Fitting a nanobody to a bacterial HEPN domain

The surface this nanobody covers on its target, a bacterial HEPN domain-containing protein, is mostly helical. Nonpolar patches of leucine, alanine and aromatic side chains lie among glutamates, glutamines and arginines, with loops at the margin. Nothing here comes from a binding measurement: every structure and every outcome is a prediction.

The target: MRAEAERWFRFAEEDLRVAALVFEEQIYTQTCFHAQQAVEKILKGLLVYQERLPPKTHALLYLWEQLSPNPLSDFKEEISLLNLFYAPTRYPDALPGSLPDGYPSKDIAEKALQWATAIYQRAQEYIKRSAIE

The starting nanobody: QVQLVESGGGLVQAGGSLRLSCVVSGSISGYYNVGWYRQAPGKQRELVAAITSTGLTNYVDSVKGRFTISKDNAKKTVYLQMNSLKPEDTADYFCNLTILGRELTSVWGQGTQVTVSS

Here is the predicted structure of the unmutated complex.
Amino acid sequence: MRAEAERWFRFAEEDLRVAALVFEEQIYTQTCFHAQQAVEKILKGLLVYQERLPPKTHALLYLWEQLSPNPLSDFKEEISLLNLFYAPTRYPDALPGSLPDGYPSKDIAEKALQWATAIYQRAQEYIKRSAIE
Amino acid sequence: QVQLVESGGGLVQAGGSLRLSCVVSGSISGYYNVGWYRQAPGKQRELVAAITSTGLTNYVDSVKGRFTISKDNAKKTVYLQMNSLKPEDTADYFCNLTILGRELTSVWGQGTQVTVSS
């Protein structure tokens, strides 16, 4: 279970690194997608760490709600917004700073990257603290 | 190798101010994020504020309007200006640097204690 959780986290790290690379190349749709993918894998890794079978879903809030204890309880809003970036072809017009054609702005993409990075850090601290206990 | 040194903590009366500094030594190659975190006894480290390599900032609600994160690229230093301090802000404050380069690198400083007395 610990080794499987670590595999999920390694894949999440890869998505974060890809998100940063494509952000530097101004490919903001891919930045948002990989930030969302990183968080999905983080959530699944945490569920596996808690000895649970992760649901086969892309619904970040559903995965988030399954965590008990929930080390990401203060990230509900960010996870809700990140969930919108899974959509394959466009993003909802309701996103702050979205362009009229549904493409994410630089600001939106950088927020997605920052949120995913913070969630990754919180998950790693939770794992580290739990291993000591 | 990259290292972080925090400073600026101390004892302050409620309503007072402190400025924390996080000095980065070593090379940063790639996109990065610097976060200030705090940890009260028996609690999990929580994010307080963060700033990215491009200057994008983020704050938790409990510090918005009171705390300001900023950076000085020439000095390789990230600051947390803490105003209108409350006893609830009492904690160890830690700086984290996360570099999303060819490898993900995450480094923590040693922490600096902030105590806000009423």

Residues are numbered sequentially along each chain, not by an antibody scheme. Each round mutates the best design so far and is compared with it.

The first round pairs Asn33→Val in CDR1 with Ser106→Asn in CDR3. Asn33 hydrogen-bonds to the target's Gln114, and Ser106 to its Gln121. With both mutations, the predicted association with the target seems to improve. Val33 trades the polar contact for packing against the target's Thr117, while Asn106 keeps the bond to Gln121. Either could be responsible, and both are carried forward.

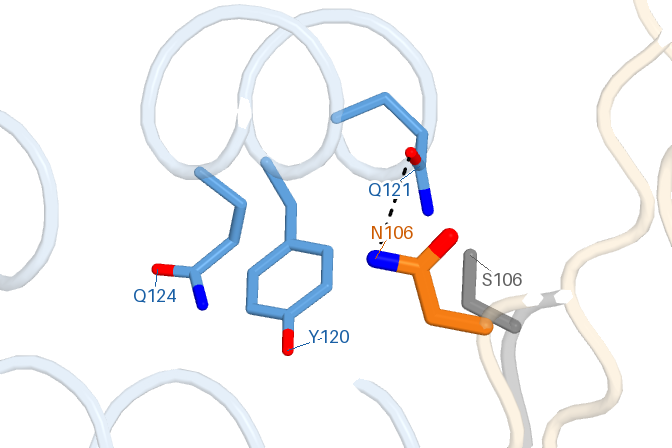
Ser106→Asn near the target's Tyr120, Gln121 and Gln124, with the old side chain gray, the new one orange and target residues blue. Throughout, dashed lines are the polar contacts of just the one model drawn; the description keeps to bonds found in a majority of the models.

Next comes Val33→Tyr, replacing the valine that rests on the target's Thr117. Predicted binding deteriorates sharply, so valine stays. The tyrosine reaches the target's Gln114, Thr117 and Ala118, but the binder's Leu100 loses touch with the target's Leu16. A large ring here may nudge the neighboring loop out of place.

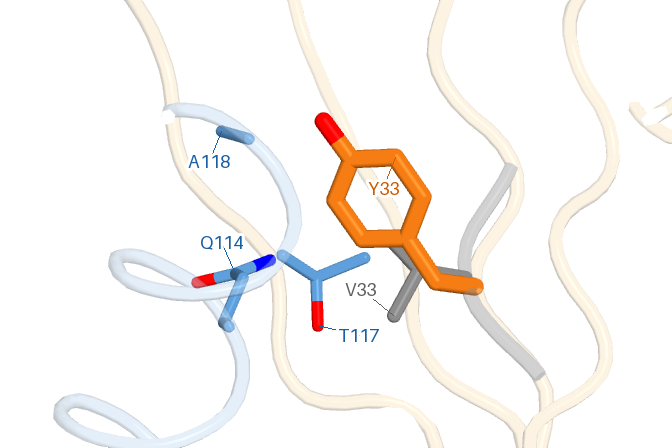
Val33→Tyr beside the target's Gln114, Thr117 and Ala118.

Leu104→Glu changes a CDR3 residue lying against the target's Glu13, Arg17 and Tyr120. Incorporating it is expected to reduce affinity greatly, and it is dropped. No reliable bound arrangement emerges. Leucine probably suits the ring and the hydrocarbon stems of these side chains, whereas glutamate brings a negative charge toward Glu13.

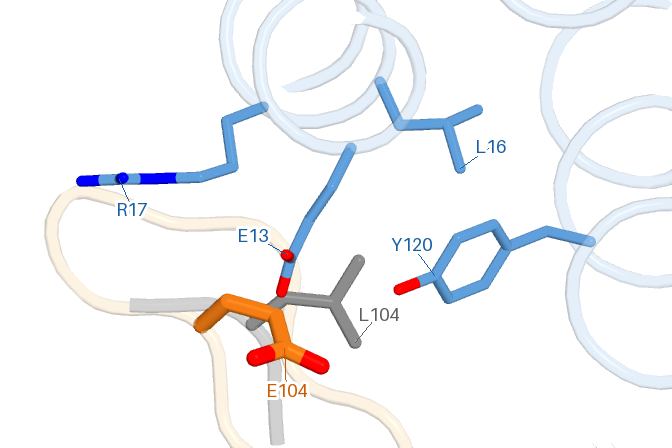
Leu104→Glu with the target's Glu13, Leu16, Arg17 and Tyr120.

The fourth round combines Leu100→Phe and Glu103→Trp in CDR3. Leu100 sits on the target's Leu16 and Ala20, and Glu103 only grazes its Arg17. The pair renders the modelled binder far less sticky, and neither is kept. Both new rings have the same partners as the residues they replace. Elsewhere, the binder's Tyr31 and Asn58 gain contacts while Val33 leaves the target's Thr117. The added bulk may shift the fit, though neither mutation can be singled out.

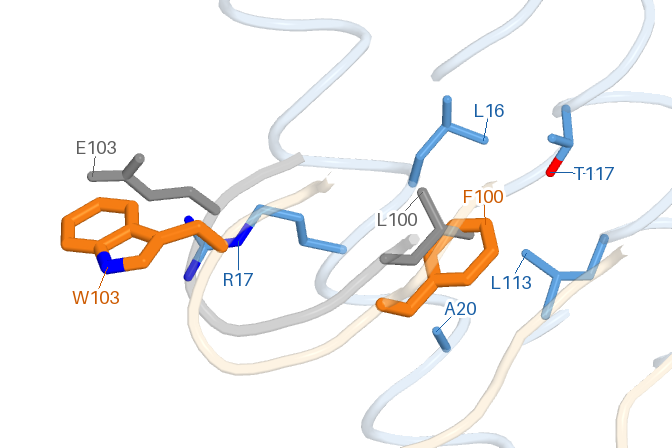
Leu100→Phe and Glu103→Trp with the target's Leu16, Arg17, Ala20, Leu113 and Thr117.

Glu103→Pro revisits the residue that brushes the target's Arg17. Predicted binding worsens, so glutamate remains. Proline makes no lasting contact, and the binder's Arg102 loses its backbone hydrogen bond to Arg17, instead lying against it, positive charge beside positive charge. Proline's rigid backbone likely reshapes the loop.

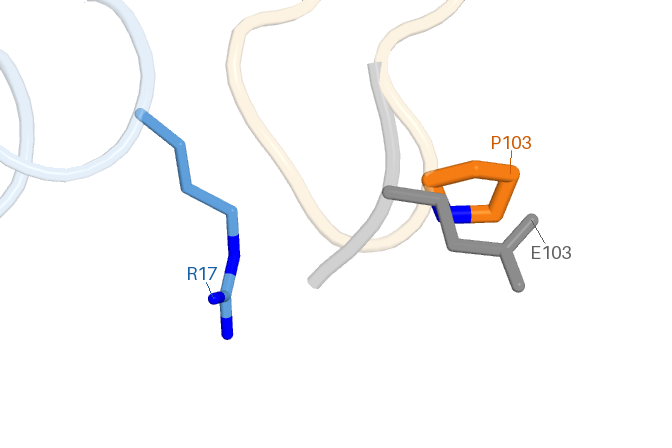
Glu103→Pro near the target's Arg17.

Leu100→Thr alters the side chain covering the target's Leu16 and Ala20. Under this mutation, the interface is predicted to become much weaker, and leucine is retained. The complex has no dependable modelled arrangement. Threonine is probably too short and polar for this greasy patch.

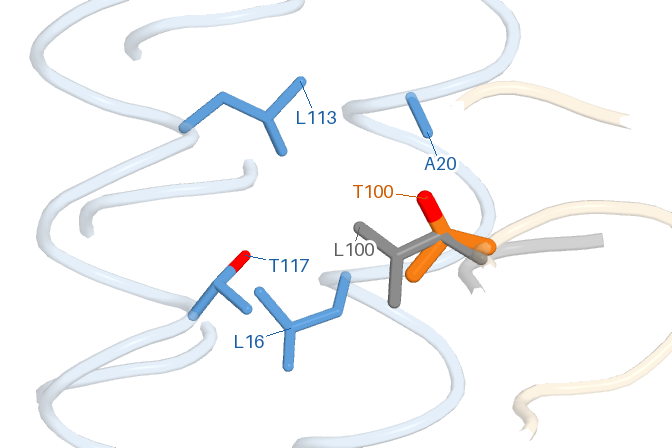
Leu100→Thr with the target's Leu16, Ala20, Leu113 and Thr117.

Gly101→Asp changes a CDR3 residue whose backbone hydrogen-bonds to the target's Arg17. With it, the computed association seems to deteriorate badly, and glycine stays. Aspartate hardly meets Arg17 despite their opposite charges, and the backbone bond disappears. The turn may need a shape that glycine adopts more easily.

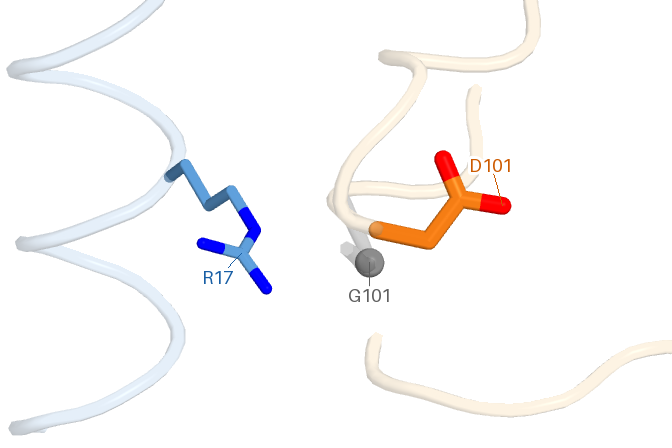
Gly101→Asp near the target's Arg17.

Over in CDR2, Thr54→Val replaces a residue that both packs against and hydrogen-bonds to the target's Glu110. Predicted binding falls steeply, so the mutation is discarded. The model cannot place this variant with confidence. Valine has nearly threonine's shape but lacks its hydroxyl, suggesting that the hydrogen bond matters.

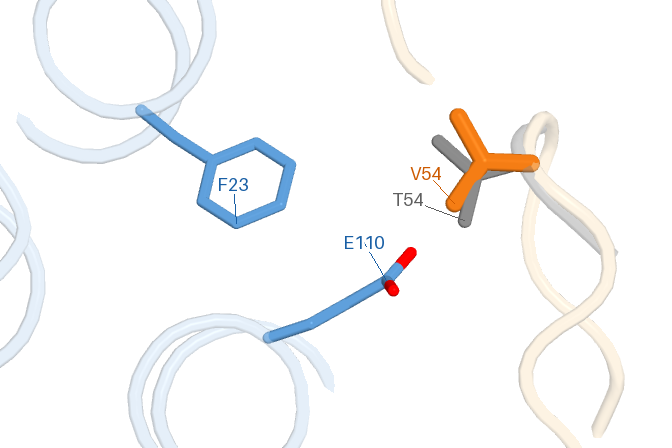
Thr54→Val with the target's Phe23 and Glu110.

Arg102→Ile swaps another CDR3 residue that holds the target's Arg17 through its backbone. Incorporating it is expected to reduce affinity, and arginine is kept. The backbone bond survives, so the contacts do not explain the loss.

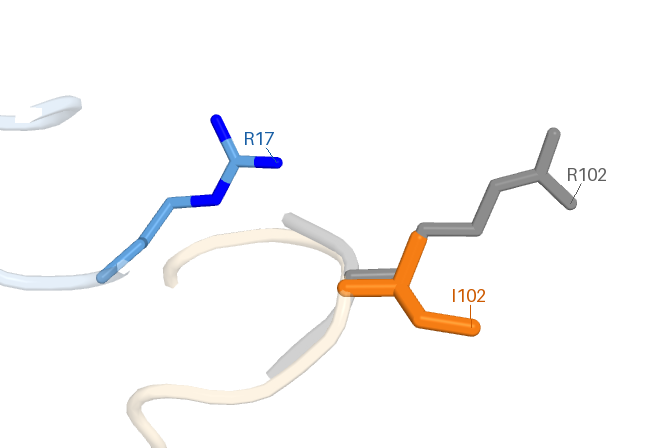
Arg102→Ile near the target's Arg17.

The tenth round joins Tyr31→Thr in CDR1 with Leu100→Trp. Tyr31 lies across the target's Ala20, Phe23, Glu110 and Leu113 and hydrogen-bonds to Glu110, while Leu100 covers Leu16 and Ala20. Together they make the modelled binder much less sticky, and both are dropped. Thr31 keeps Ala20 and bonds to the target's Glu24 but gives up tyrosine's other partners. Trp100 spreads onto the target's Glu13, Arg17, Thr117 and Tyr120, hydrogen-bonding to Thr117. That wider reach may not repay the lost tyrosine, or may itself strain the fit.

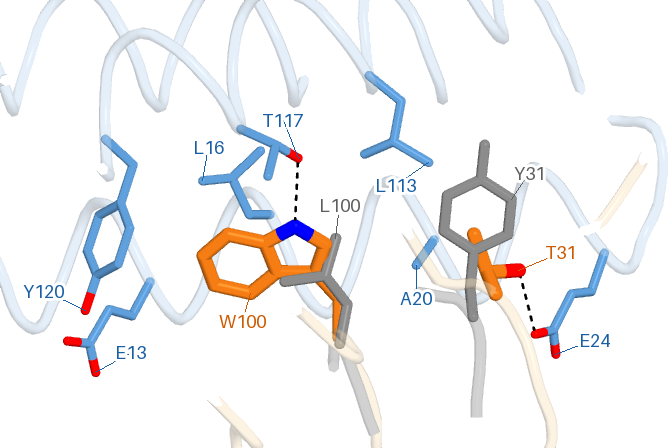
Tyr31→Thr and Leu100→Trp with the target's Glu13, Leu16, Ala20, Glu24, Leu113, Thr117 and Tyr120.

Leu100→Ile then arrives with Asn106→Val. The leucine rests on the target's Leu16 and Ala20, and the asparagine bonds to its Gln121. Binding with the pair is predicted to worsen, so neither is adopted. Ile100 keeps leucine's partners and adds the target's Arg17, but the binder's Gly101 loses its backbone bond there. Val106 cannot bond to Gln121 and only skims the target's Tyr120. Either lost bond could contribute.

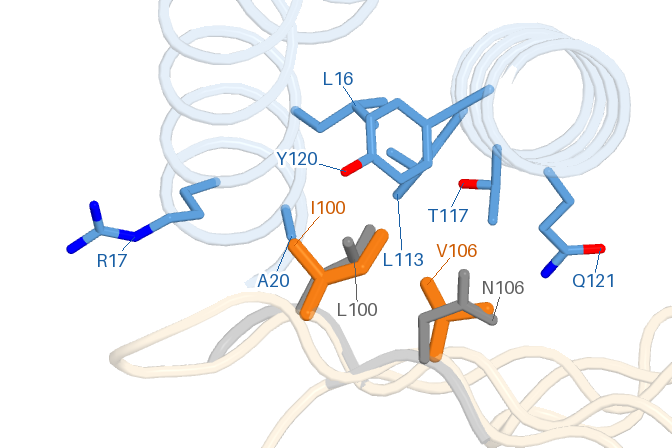
Leu100→Ile and Asn106→Val with the target's Leu16, Arg17, Ala20, Leu113, Thr117, Tyr120 and Gln121.

Asn58→Asp changes a CDR2 residue in faint contact with the target's Gln114 and Trp115. Under this mutation, the predicted interface becomes stronger, and it joins the best design so far. Asp58 hydrogen-bonds to Trp115, and the binder's Ala50 settles against Gln114. A carboxylate is a good acceptor for tryptophan's ring NH, which plausibly explains the gain.

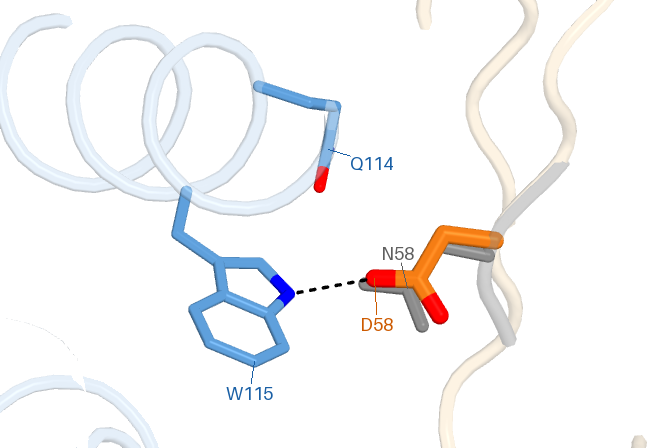
Asn58→Asp beside the target's Gln114 and Trp115.

Thr54→Asn returns to the threonine bonded to the target's Glu110. With it, the modelled association seems to improve, and asparagine is carried forward. Asn54 preserves both the packing and the hydrogen bond, which valine could not donate. Farther away, the binder's Val33 picks up the target's Gln114, and framework Tyr37 bonds to Gln121 and the backbone of Ala118, while Asn106 lets go of Gln121. The benefit may come from this reseating of the nanobody.

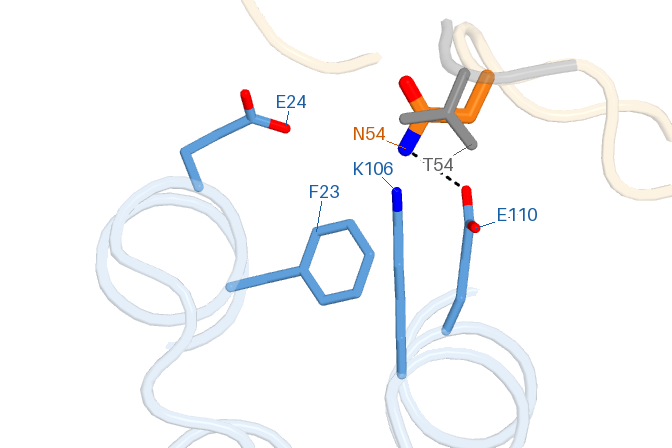
Thr54→Asn with the target's Phe23, Glu24, Lys106 and Glu110.

Tyr31→Asn and Asn54→Gly come next, together. Both original residues hydrogen-bond to the target's Glu110, and the tyrosine also covers Ala20, Phe23 and Leu113. Predicted binding deteriorates severely, and both are set aside. No convincing bound arrangement is found. Losing the ring and loosening the hold on Glu110 are likely causes, but their shares cannot be separated.

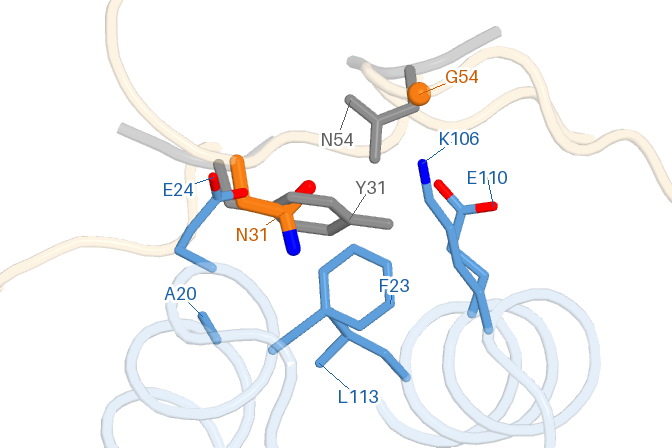
Tyr31→Asn and Asn54→Gly with the target's Ala20, Phe23, Glu24, Lys106, Glu110 and Leu113.

Tyr31→His changes that tyrosine alone, where it spans the target's Ala20, Phe23 and Leu113 and bonds to Glu110. Incorporating it is expected to cut affinity sharply, so tyrosine stays. Again the binder cannot be placed reliably. Histidine is aromatic, but probably too short and polar to cover the patch and reach the glutamate.

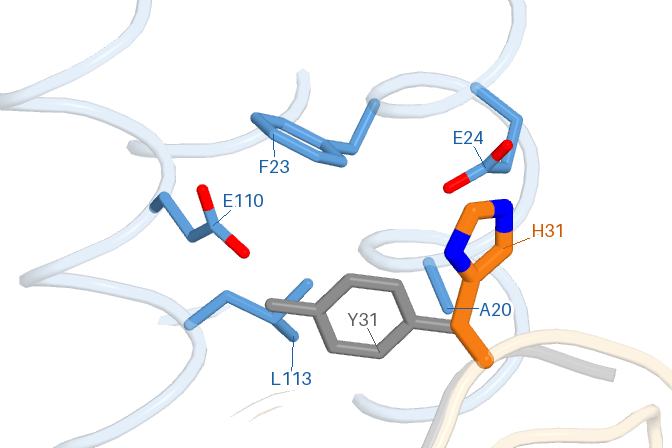
Tyr31→His, laid onto the earlier design's pose, with the target's Ala20, Phe23, Glu24, Glu110 and Leu113.

The best design overall carries Asn33→Val, Thr54→Asn, Asn58→Asp and Ser106→Asn. It is predicted to bind far better than the starting nanobody, with a confidently modelled interface.

Its sequence: QVQLVESGGGLVQAGGSLRLSCVVSGSISGYYVVGWYRQAPGKQRELVAAITSNGLTDYVDSVKGRFTISKDNAKKTVYLQMNSLKPEDTADYFCNLTILGRELTNVWGQGTQVTVSS

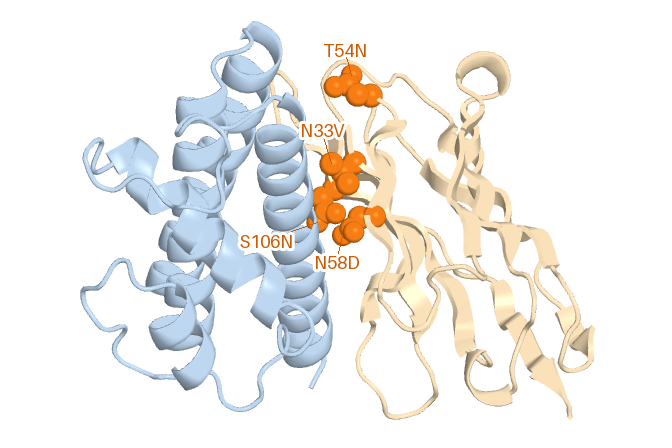
The final complex, with the target pale blue, the binder pale orange and side chains that differ from the start as orange spheres.

The predictions favor a binder that covers this target's nonpolar patches with well-sized side chains: tyrosine at 31 over the target's Phe23 and Leu113, leucine at 100 on Leu16 and Ala20, leucine at 104 against Tyr120, and a compact residue such as valine at 33 by Thr117. Around them, they favor hydrogen bonds to the target's Glu110 from Tyr31, Thr52 and Asn54, and an acceptor, Asp58, for its Trp115. The binder's Gly101, Arg102 and Glu103 are best left alone, preserving the backbone's hold on the target's Arg17.

The final model also has the binder's Tyr37, Asn96 and Thr98 bonding to the target's Gln121, and its Arg45 forming a salt bridge with Glu125, though none of these positions is varied here. The changes to avoid, by these predictions, are a large ring at 33, shorter polar residues at 31 or 100, a negative charge at 104, proline at 103 and loss of the hydrogen-bond donor at 54. Bigger side chains that touch more of the target do not necessarily bring better predicted binding.